Engineer: The target is the DUF4248 domain-containing protein from Aquimarina, with this sequence: MSGTIGKTNKRYKAVSKTVLHQAYQCSPYTFRQWIKKINRKLGSYSGGLYTPKQVKIIIDHLGEPPLLEDVIYQSKY
The binder is a nanobody, and it starts as: QVQLQESGGGLVQAGGSLRLSCAASGSISSIHVVGWYRQAPGKQREFVAISIDDVSEYAGSVKGRFTISRDNAKNTVYLQMNSLEPEDTAVYYCNVNTRSGSYWGQGTQVTVSA
Residues are numbered sequentially along each chain as shown. Where does the nanobody sit?

Analyst: On a patch built from two helical stretches of the target, around Tyr24 to Trp34 and Ile59 to Leu62, plus the loops beside them, including Gln25 to Ser27 and Gly63 to Pro66. Trp34 and Leu62 give it a greasy center; the rim is polar. In the starting pose, the binder's Val33, Ile50, Ile52 and Val55 cover target Trp34, its Glu57 hydrogen-bonds with target Ser27 and Thr30, and its third loop runs along target Gly63 and Glu64. The structures and the binding outcomes we discuss all come from a structure prediction model; none has been measured.

Engineer: The first mutant has two swaps in the binder: valine 55 to isoleucine and glycine 101 to serine. How does it compare with the starting design?

Analyst: It is predicted to weaken binding, so the starting design stays the baseline. Val55, in the second loop, rests against target Gln33 and Trp34 and makes a backbone hydrogen bond to Trp34. Gly101, in the third loop, only grazes target Glu64. The model can't place the mutant with confidence, so there are no new contacts to read, and the pair alone doesn't say which swap is responsible.

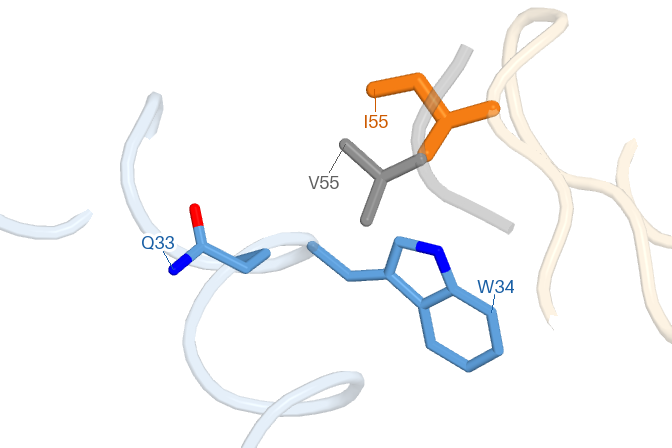
Valine 55 to isoleucine, with the old side chain in gray, the new one in orange, and target Gln33 and Trp34 in blue. Only one of the repeated predictions is pictured each time, with dashes for its possible hydrogen bonds; only those that persist from model to model count as bonds in the text.

Engineer: What about valine 55 to isoleucine by itself?

Analyst: Alone, this swap is predicted to improve binding, and Ile55 joins the baseline. It keeps every contact Val55 had: target Gln33, target Trp34 and the backbone hydrogen bond. The likely reason is size, since isoleucine offers a little more greasy surface to Trp34. The comparison also points to serine 101 as the harmful half of the previous pair.

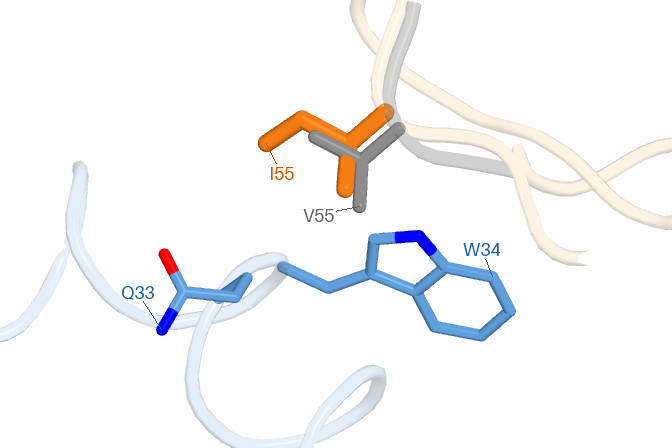
The single swap of valine 55 to isoleucine, beside target Gln33 and Trp34.

Engineer: Next come three swaps together: serine 51 to aspartate, isoleucine 52 to leucine and asparagine 97 to threonine.

Analyst: A large predicted loss, and the baseline holds. Ser51 has only a marginal contact with target Trp34, Ile52 lies against target Trp34 and Leu62, and Asn97 touches target Gly63 and Glu64. No reliable placement comes back for the mutant. Putting a charge at position 51, near the greasy Trp34, may be part of the trouble, but the three swaps can't be separated.

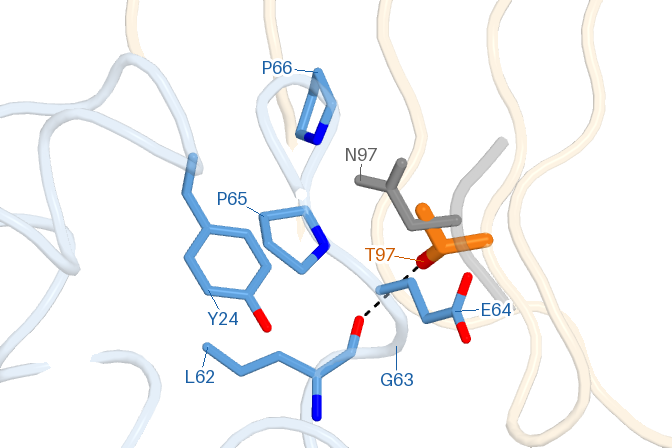
Asparagine 97 to threonine, near target Leu62, Gly63, Glu64 and Pro65.

Engineer: Now a single swap, glycine 101 to histidine.

Analyst: This one is expected to hurt binding badly, and the baseline is unchanged. Gly101 has almost no contact of its own, just a brush with target Glu64, yet replacing it leaves the model without a trustworthy pose. Size is the plausible culprit: histidine is far bulkier than glycine, and even serine appeared to be unwelcome here.

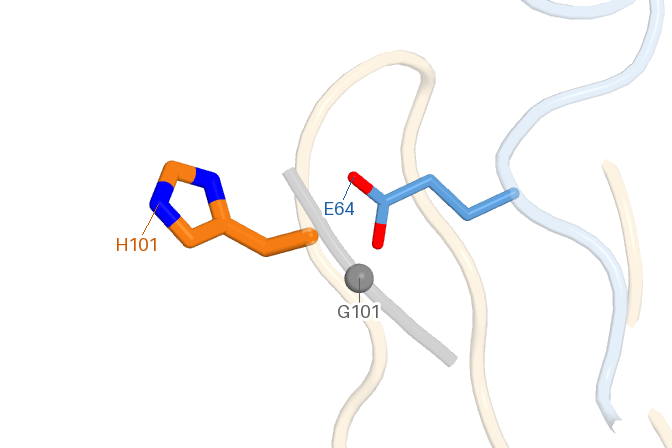
Glycine 101 to histidine, near target Glu64.

Engineer: Then three swaps in the third loop: asparagine 97 to tyrosine, threonine 98 to isoleucine and serine 100 to tyrosine.

Analyst: Binding is predicted to weaken sharply, so nothing carries forward. In the baseline, Asn97 touches target Gly63 and Glu64, Thr98 pairs backbone to backbone with Glu64, and Ser100 lightly meets target Lys10 and Glu64. The mutant's pose is too uncertain to show what replaces them. Two added tyrosines may simply be too much bulk for this stretch, though the blame can't be divided.

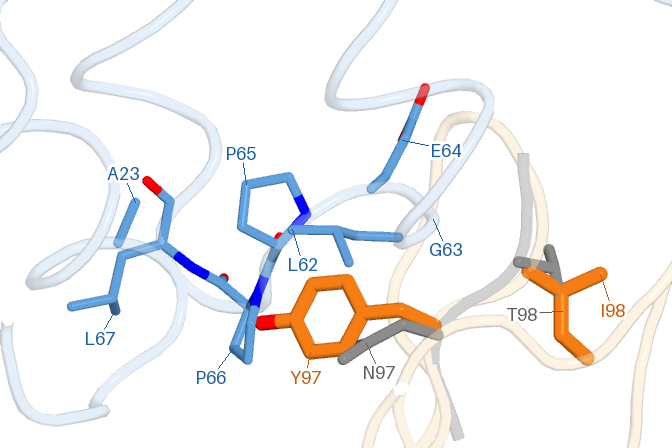
Asparagine 97 to tyrosine and threonine 98 to isoleucine, laid onto the earlier design's pose, near target Gly63, Glu64 and Pro65.

Engineer: Moving to the first two loops: histidine 32 to isoleucine with isoleucine 52 to valine.

Analyst: Again a large predicted loss, with the baseline kept. His32 touches target His61, Leu62 and Gly63, and its side chain hydrogen-bonds to the backbone of His61. Isoleucine has no polar side-chain group to make that bond. Valine 52 is also smaller than the isoleucine that covers target Trp34 and Leu62. Either change could matter, and the model gives no dependable pose to settle it.

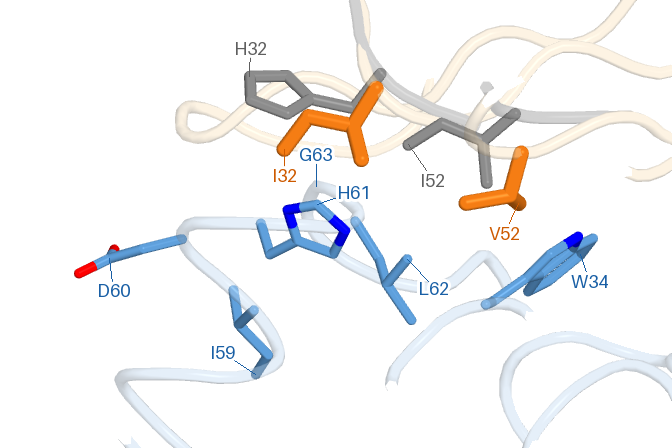
Histidine 32 to isoleucine and isoleucine 52 to valine, laid onto the earlier design's pose, near target Trp34, His61 and Leu62.

Engineer: Here valine 33 goes to isoleucine and glycine 101 to serine.

Analyst: The pair is predicted to impair binding severely, and the baseline stands. Val33 sits against target Trp34 and Leu62 and shares a backbone-to-backbone hydrogen bond with Leu62. The complex can't be placed confidently once both swaps are in. Serine 101 is already under suspicion, so this result says little about isoleucine 33 itself.

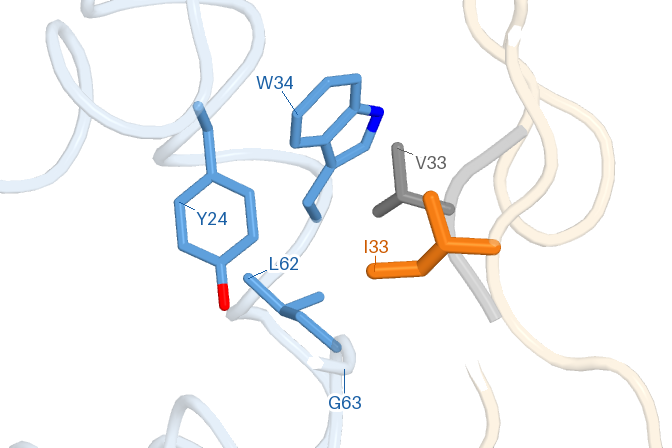
Valine 33 to isoleucine, near target Tyr24, Trp34 and Leu62.

Engineer: And isoleucine 55 to arginine with serine 100 to aspartate?

Analyst: Much weaker binding is predicted, and both swaps are dropped. Ile55 lies on target Gln33 and Trp34, where arginine would bring a positive charge to a spot that has favored a greasy side chain. Ser100 has only slight contact with target Lys10 and Glu64. Arginine is the likelier offender, but that is an inference: the pose is unresolved and the swaps came together.

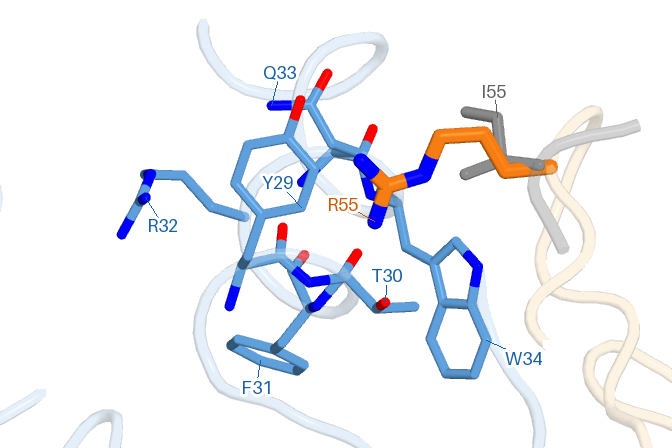
Isoleucine 55 to arginine, laid onto the earlier design's pose, near target Gln33 and Trp34.

Engineer: Now isoleucine 52 to tyrosine, on its own.

Analyst: It is predicted to strengthen binding, and Tyr52 enters the baseline. Ile52 touched target Trp34 and Leu62. Tyr52 keeps both, reaches target His61 as well, and adds hydrogen bonds to His61 and to the backbone of Trp34. A large aromatic ring with a polar end plausibly suits a place where a greasy surface meets a polar one.

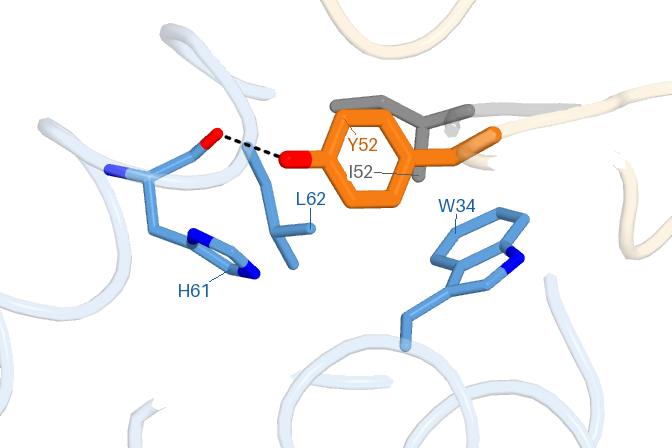
Isoleucine 52 to tyrosine, near target Trp34, His61 and Leu62.

Engineer: Three swaps follow: histidine 32 to lysine, valine 33 to threonine and tyrosine 52 to tryptophan.

Analyst: Together they are expected to help, and all three are carried forward. Lys32 still lies along target His61, Leu62 and Gly63 but gives up histidine's hydrogen bond to the His61 backbone. Thr33 keeps valine's contacts and adds a side-chain hydrogen bond to the backbone of target Leu62. Trp52 holds target Trp34, His61 and Leu62, with fewer hydrogen bonds than tyrosine. Its larger aromatic surface may compensate, but no single swap can claim the gain.

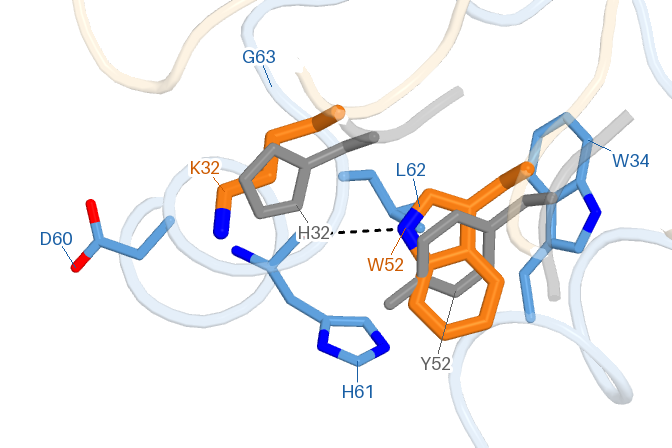
Tyrosine 52 to tryptophan and histidine 32 to lysine, near target Trp34, His61 and Leu62.

Engineer: What if lysine 32 goes back to histidine, with the rest kept?

Analyst: A predicted loss, so Lys32 stays. This isolates the position, and the contacts don't explain the result: His32 touches the same target residues, His61, Leu62 and Gly63, and even regains its hydrogen bond to the His61 backbone. Perhaps lysine's longer, more flexible chain suits this edge better.

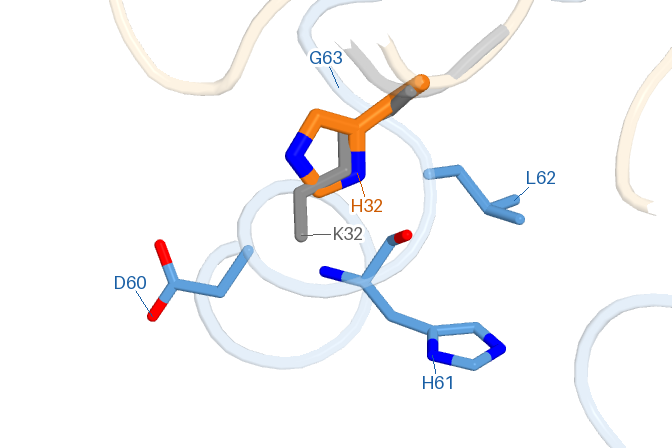
Lysine 32 to histidine, near target Asp60, His61, Leu62 and Gly63.

Engineer: The next mutant combines tryptophan 52 to histidine, isoleucine 55 to leucine and serine 56 to phenylalanine.

Analyst: Binding is predicted to fall steeply, and the baseline doesn't move. His52 keeps tryptophan's listed contacts with target Trp34, His61 and Leu62. Leu55 still touches Trp34 and also meets Gln33, but the backbone hydrogen bond to Trp34 is gone. Position 56 has no lasting contact before or after. Histidine's smaller, more polar ring may cover Trp34 less well, yet the contacts hardly account for so large a drop.

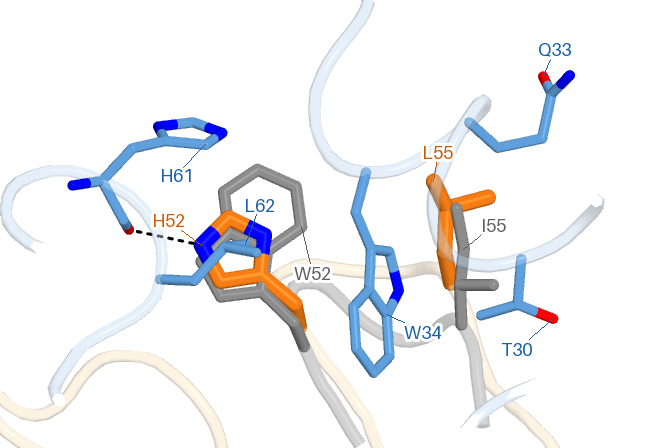
Tryptophan 52 to histidine and isoleucine 55 to leucine, near target Gln33, Trp34, His61 and Leu62.

Engineer: Try aspartate 53 to glycine with serine 100 to asparagine.

Analyst: No real change is predicted, so the baseline is retained. Asp53 has only a fleeting contact with target Lys37 by this stage, and glycine has no steady one. Asn100 meets target Lys10 and Glu64 as lightly as serine did. With so little contact at either position, a flat result is unsurprising.

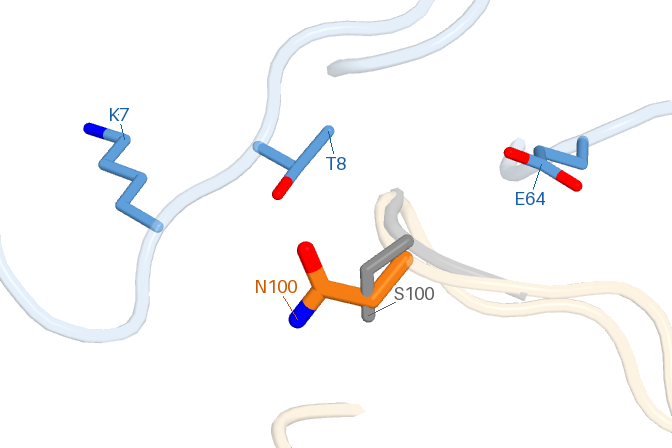
Serine 100 to asparagine, near target Lys7, Thr8 and Glu64.

Engineer: Back to position 32, this time lysine to asparagine.

Analyst: The swap is expected to hurt, and lysine remains. Asn32 is listed against the same target residues, His61, Leu62 and Gly63, so the contacts don't show what is lost. Asparagine is shorter than lysine, as histidine is, which fits the idea that this position favors reach.

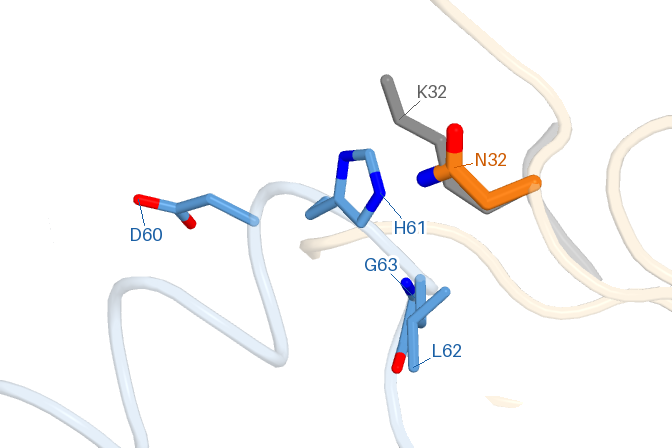
Lysine 32 to asparagine, near target Asp60, His61, Leu62 and Gly63.

Engineer: And lysine 32 to methionine, paired with glutamate 57 to aspartate?

Analyst: Predicted binding is about level, and the baseline is kept. Met32, long but uncharged, touches target Asp60, Leu62 and Gly63. Asp57 keeps the side-chain hydrogen bonds to target Ser27 and Thr30, as might be expected from an acid of the same charge. The two effects could be hiding each other, so neither swap is shown to be neutral.

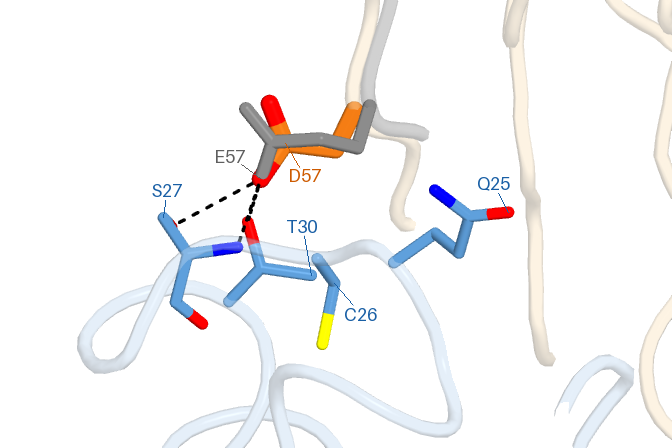
Glutamate 57 to aspartate, near target Cys26, Ser27 and Thr30.

Engineer: Now glutamate 57 to tyrosine and asparagine 97 to leucine.

Analyst: A severe predicted loss, and neither swap is kept. Glu57 touches target Cys26 and Ser27 and hydrogen-bonds with Ser27 and Thr30, while Asn97 meets target Gly63 and Glu64. Tyrosine is bulkier and lacks the acid's charge, and leucine lacks asparagine's polarity. Either could disturb this polar rim, but the mutant has no firm pose to examine.

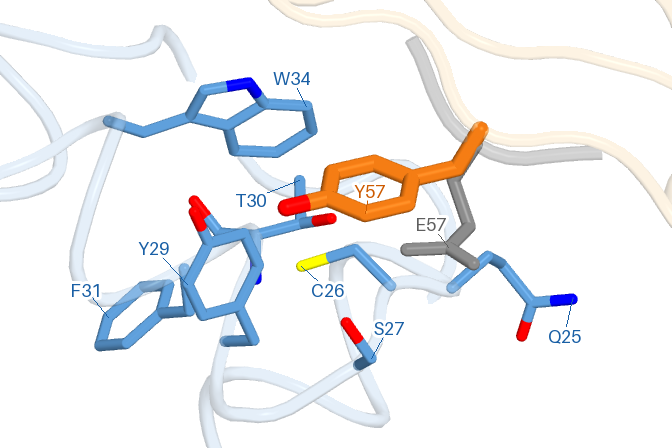
Glutamate 57 to tyrosine, laid onto the earlier design's pose, near target Cys26, Ser27 and Thr30.

Engineer: Three more together: tryptophan 52 to isoleucine, glycine 101 to tyrosine and serine 102 to arginine.

Analyst: This mutant is predicted to bind less well, so the baseline survives. Arg102 gains a good deal, including a salt bridge with target Glu69 and a hydrogen bond to the backbone of Pro66. Elsewhere, Ile52 no longer touches target His61, and Thr33 loses its contacts with target Trp34 and Leu62. New contacts at the edge apparently don't repay losses at the center, though the swaps can't be judged one by one.

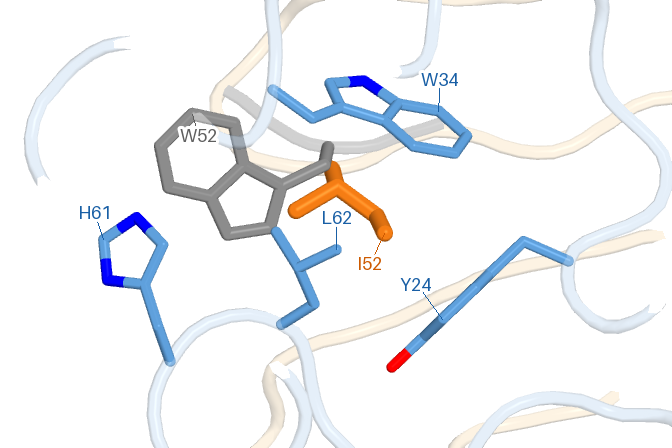
Tryptophan 52 to isoleucine, near target Tyr24, Trp34, His61 and Leu62.

Engineer: Next, isoleucine 55 to tryptophan, glutamate 57 to tyrosine and threonine 98 to proline.

Analyst: Binding is predicted to suffer greatly, and the baseline stays put. The swaps fall on three working positions: Ile55 on target Trp34, Glu57 bonded to target Ser27 and Thr30, and Thr98 paired through its backbone with target Glu64. Two bulky aromatics may overfill the second loop. The model can't settle on a pose, so the shares stay unknown.

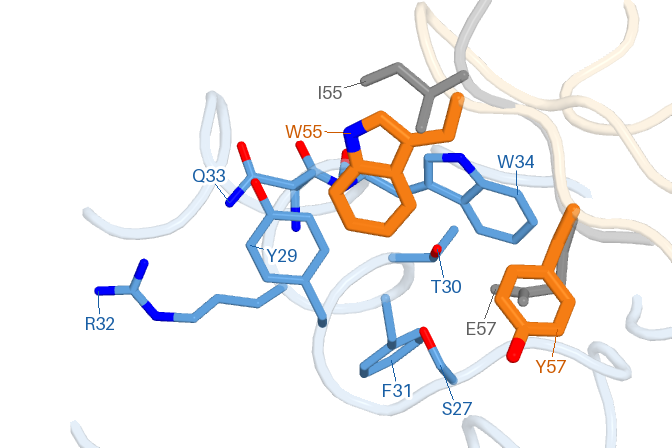
Glutamate 57 to tyrosine and isoleucine 55 to tryptophan, laid onto the earlier design's pose, near target Ser27, Thr30, Gln33 and Trp34.

Engineer: And threonine 33 to isoleucine with glutamate 57 to aspartate?

Analyst: A predicted gain, and both swaps are carried forward. Ile33 touches target Tyr24 and Trp34 and keeps the backbone pairing with Leu62, though it loses threonine's side-chain hydrogen bond there. Asp57 again holds target Ser27 and Thr30. Lys32 also picks up a hydrogen bond to the backbone of target Asp60. More greasy surface at position 33 may help, but the pair isn't separated.

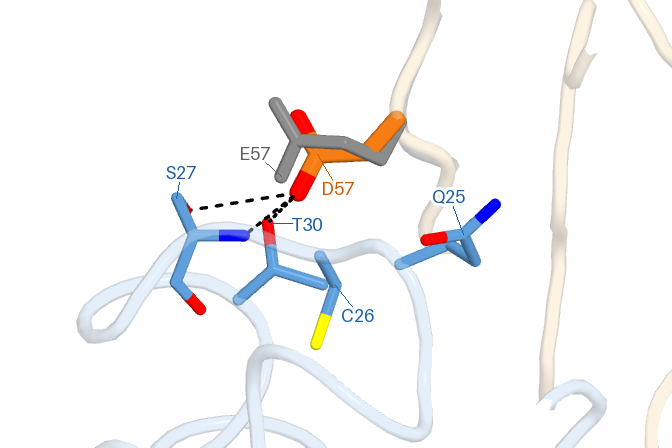
Glutamate 57 to aspartate, near target Cys26, Ser27 and Thr30.

Engineer: That is the last mutant. Which design is the overall best?

Analyst: The one just reached. It carries Lys32, Ile33, Trp52, Ile55 and Asp57, and its binding is predicted to be far better than the starting design's. Whether it binds in reality is unknown. Its sequence is: QVQLQESGGGLVQAGGSLRLSCAASGSISSIKIVGWYRQAPGKQREFVAISWDDISDYAGSVKGRFTISRDNAKNTVYLQMNSLEPEDTAVYYCNVNTRSGSYWGQGTQVTVSA

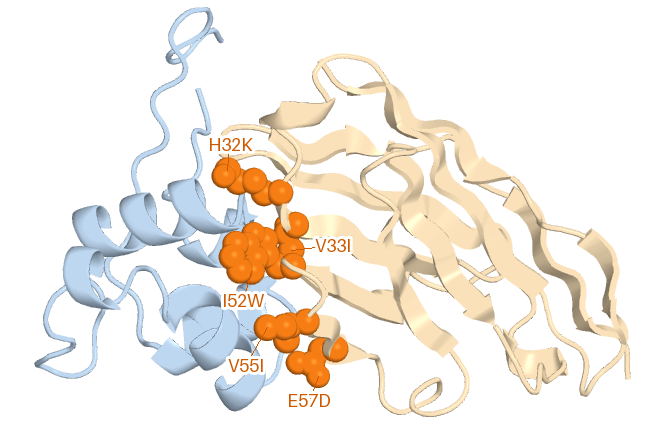
The whole final complex, with the target in pale blue, the binder in pale orange, and the side chains that differ from the start as orange spheres.

Engineer: So what does this target want from a binder?

Analyst: First, the predictions favor greasy cover over target Trp34. At position 52 that means a large aromatic: tyrosine helps on its own, tryptophan arrives in a helpful group, and the mutants with leucine, valine, histidine or a return to isoleucine all lose, though always with other swaps present. At position 55, isoleucine beats valine directly, while arginine, leucine and tryptophan appear only in losing combinations.

Engineer: And around that center?

Analyst: Position 32 seems to want a long side chain beside target His61 to Gly63: lysine beats histidine and asparagine directly, and methionine holds level alongside another swap. At position 57, a short acid suits target Ser27 and Thr30, with aspartate and glutamate both workable and tyrosine in two heavy losses. Position 33 probably favors isoleucine, but its one success came with aspartate 57, and its one failure with serine 101.

Engineer: What should be avoided?

Analyst: Anything larger than glycine at position 101, where histidine alone is predicted to be very costly. Asn97 and Thr98, which line target Glu64, are best left alone, since every mutant that changes them loses, although neither was tested singly. And extra contacts at the edge are no substitute for the center: the arginine 102 mutant gains several and is still predicted to bind less well.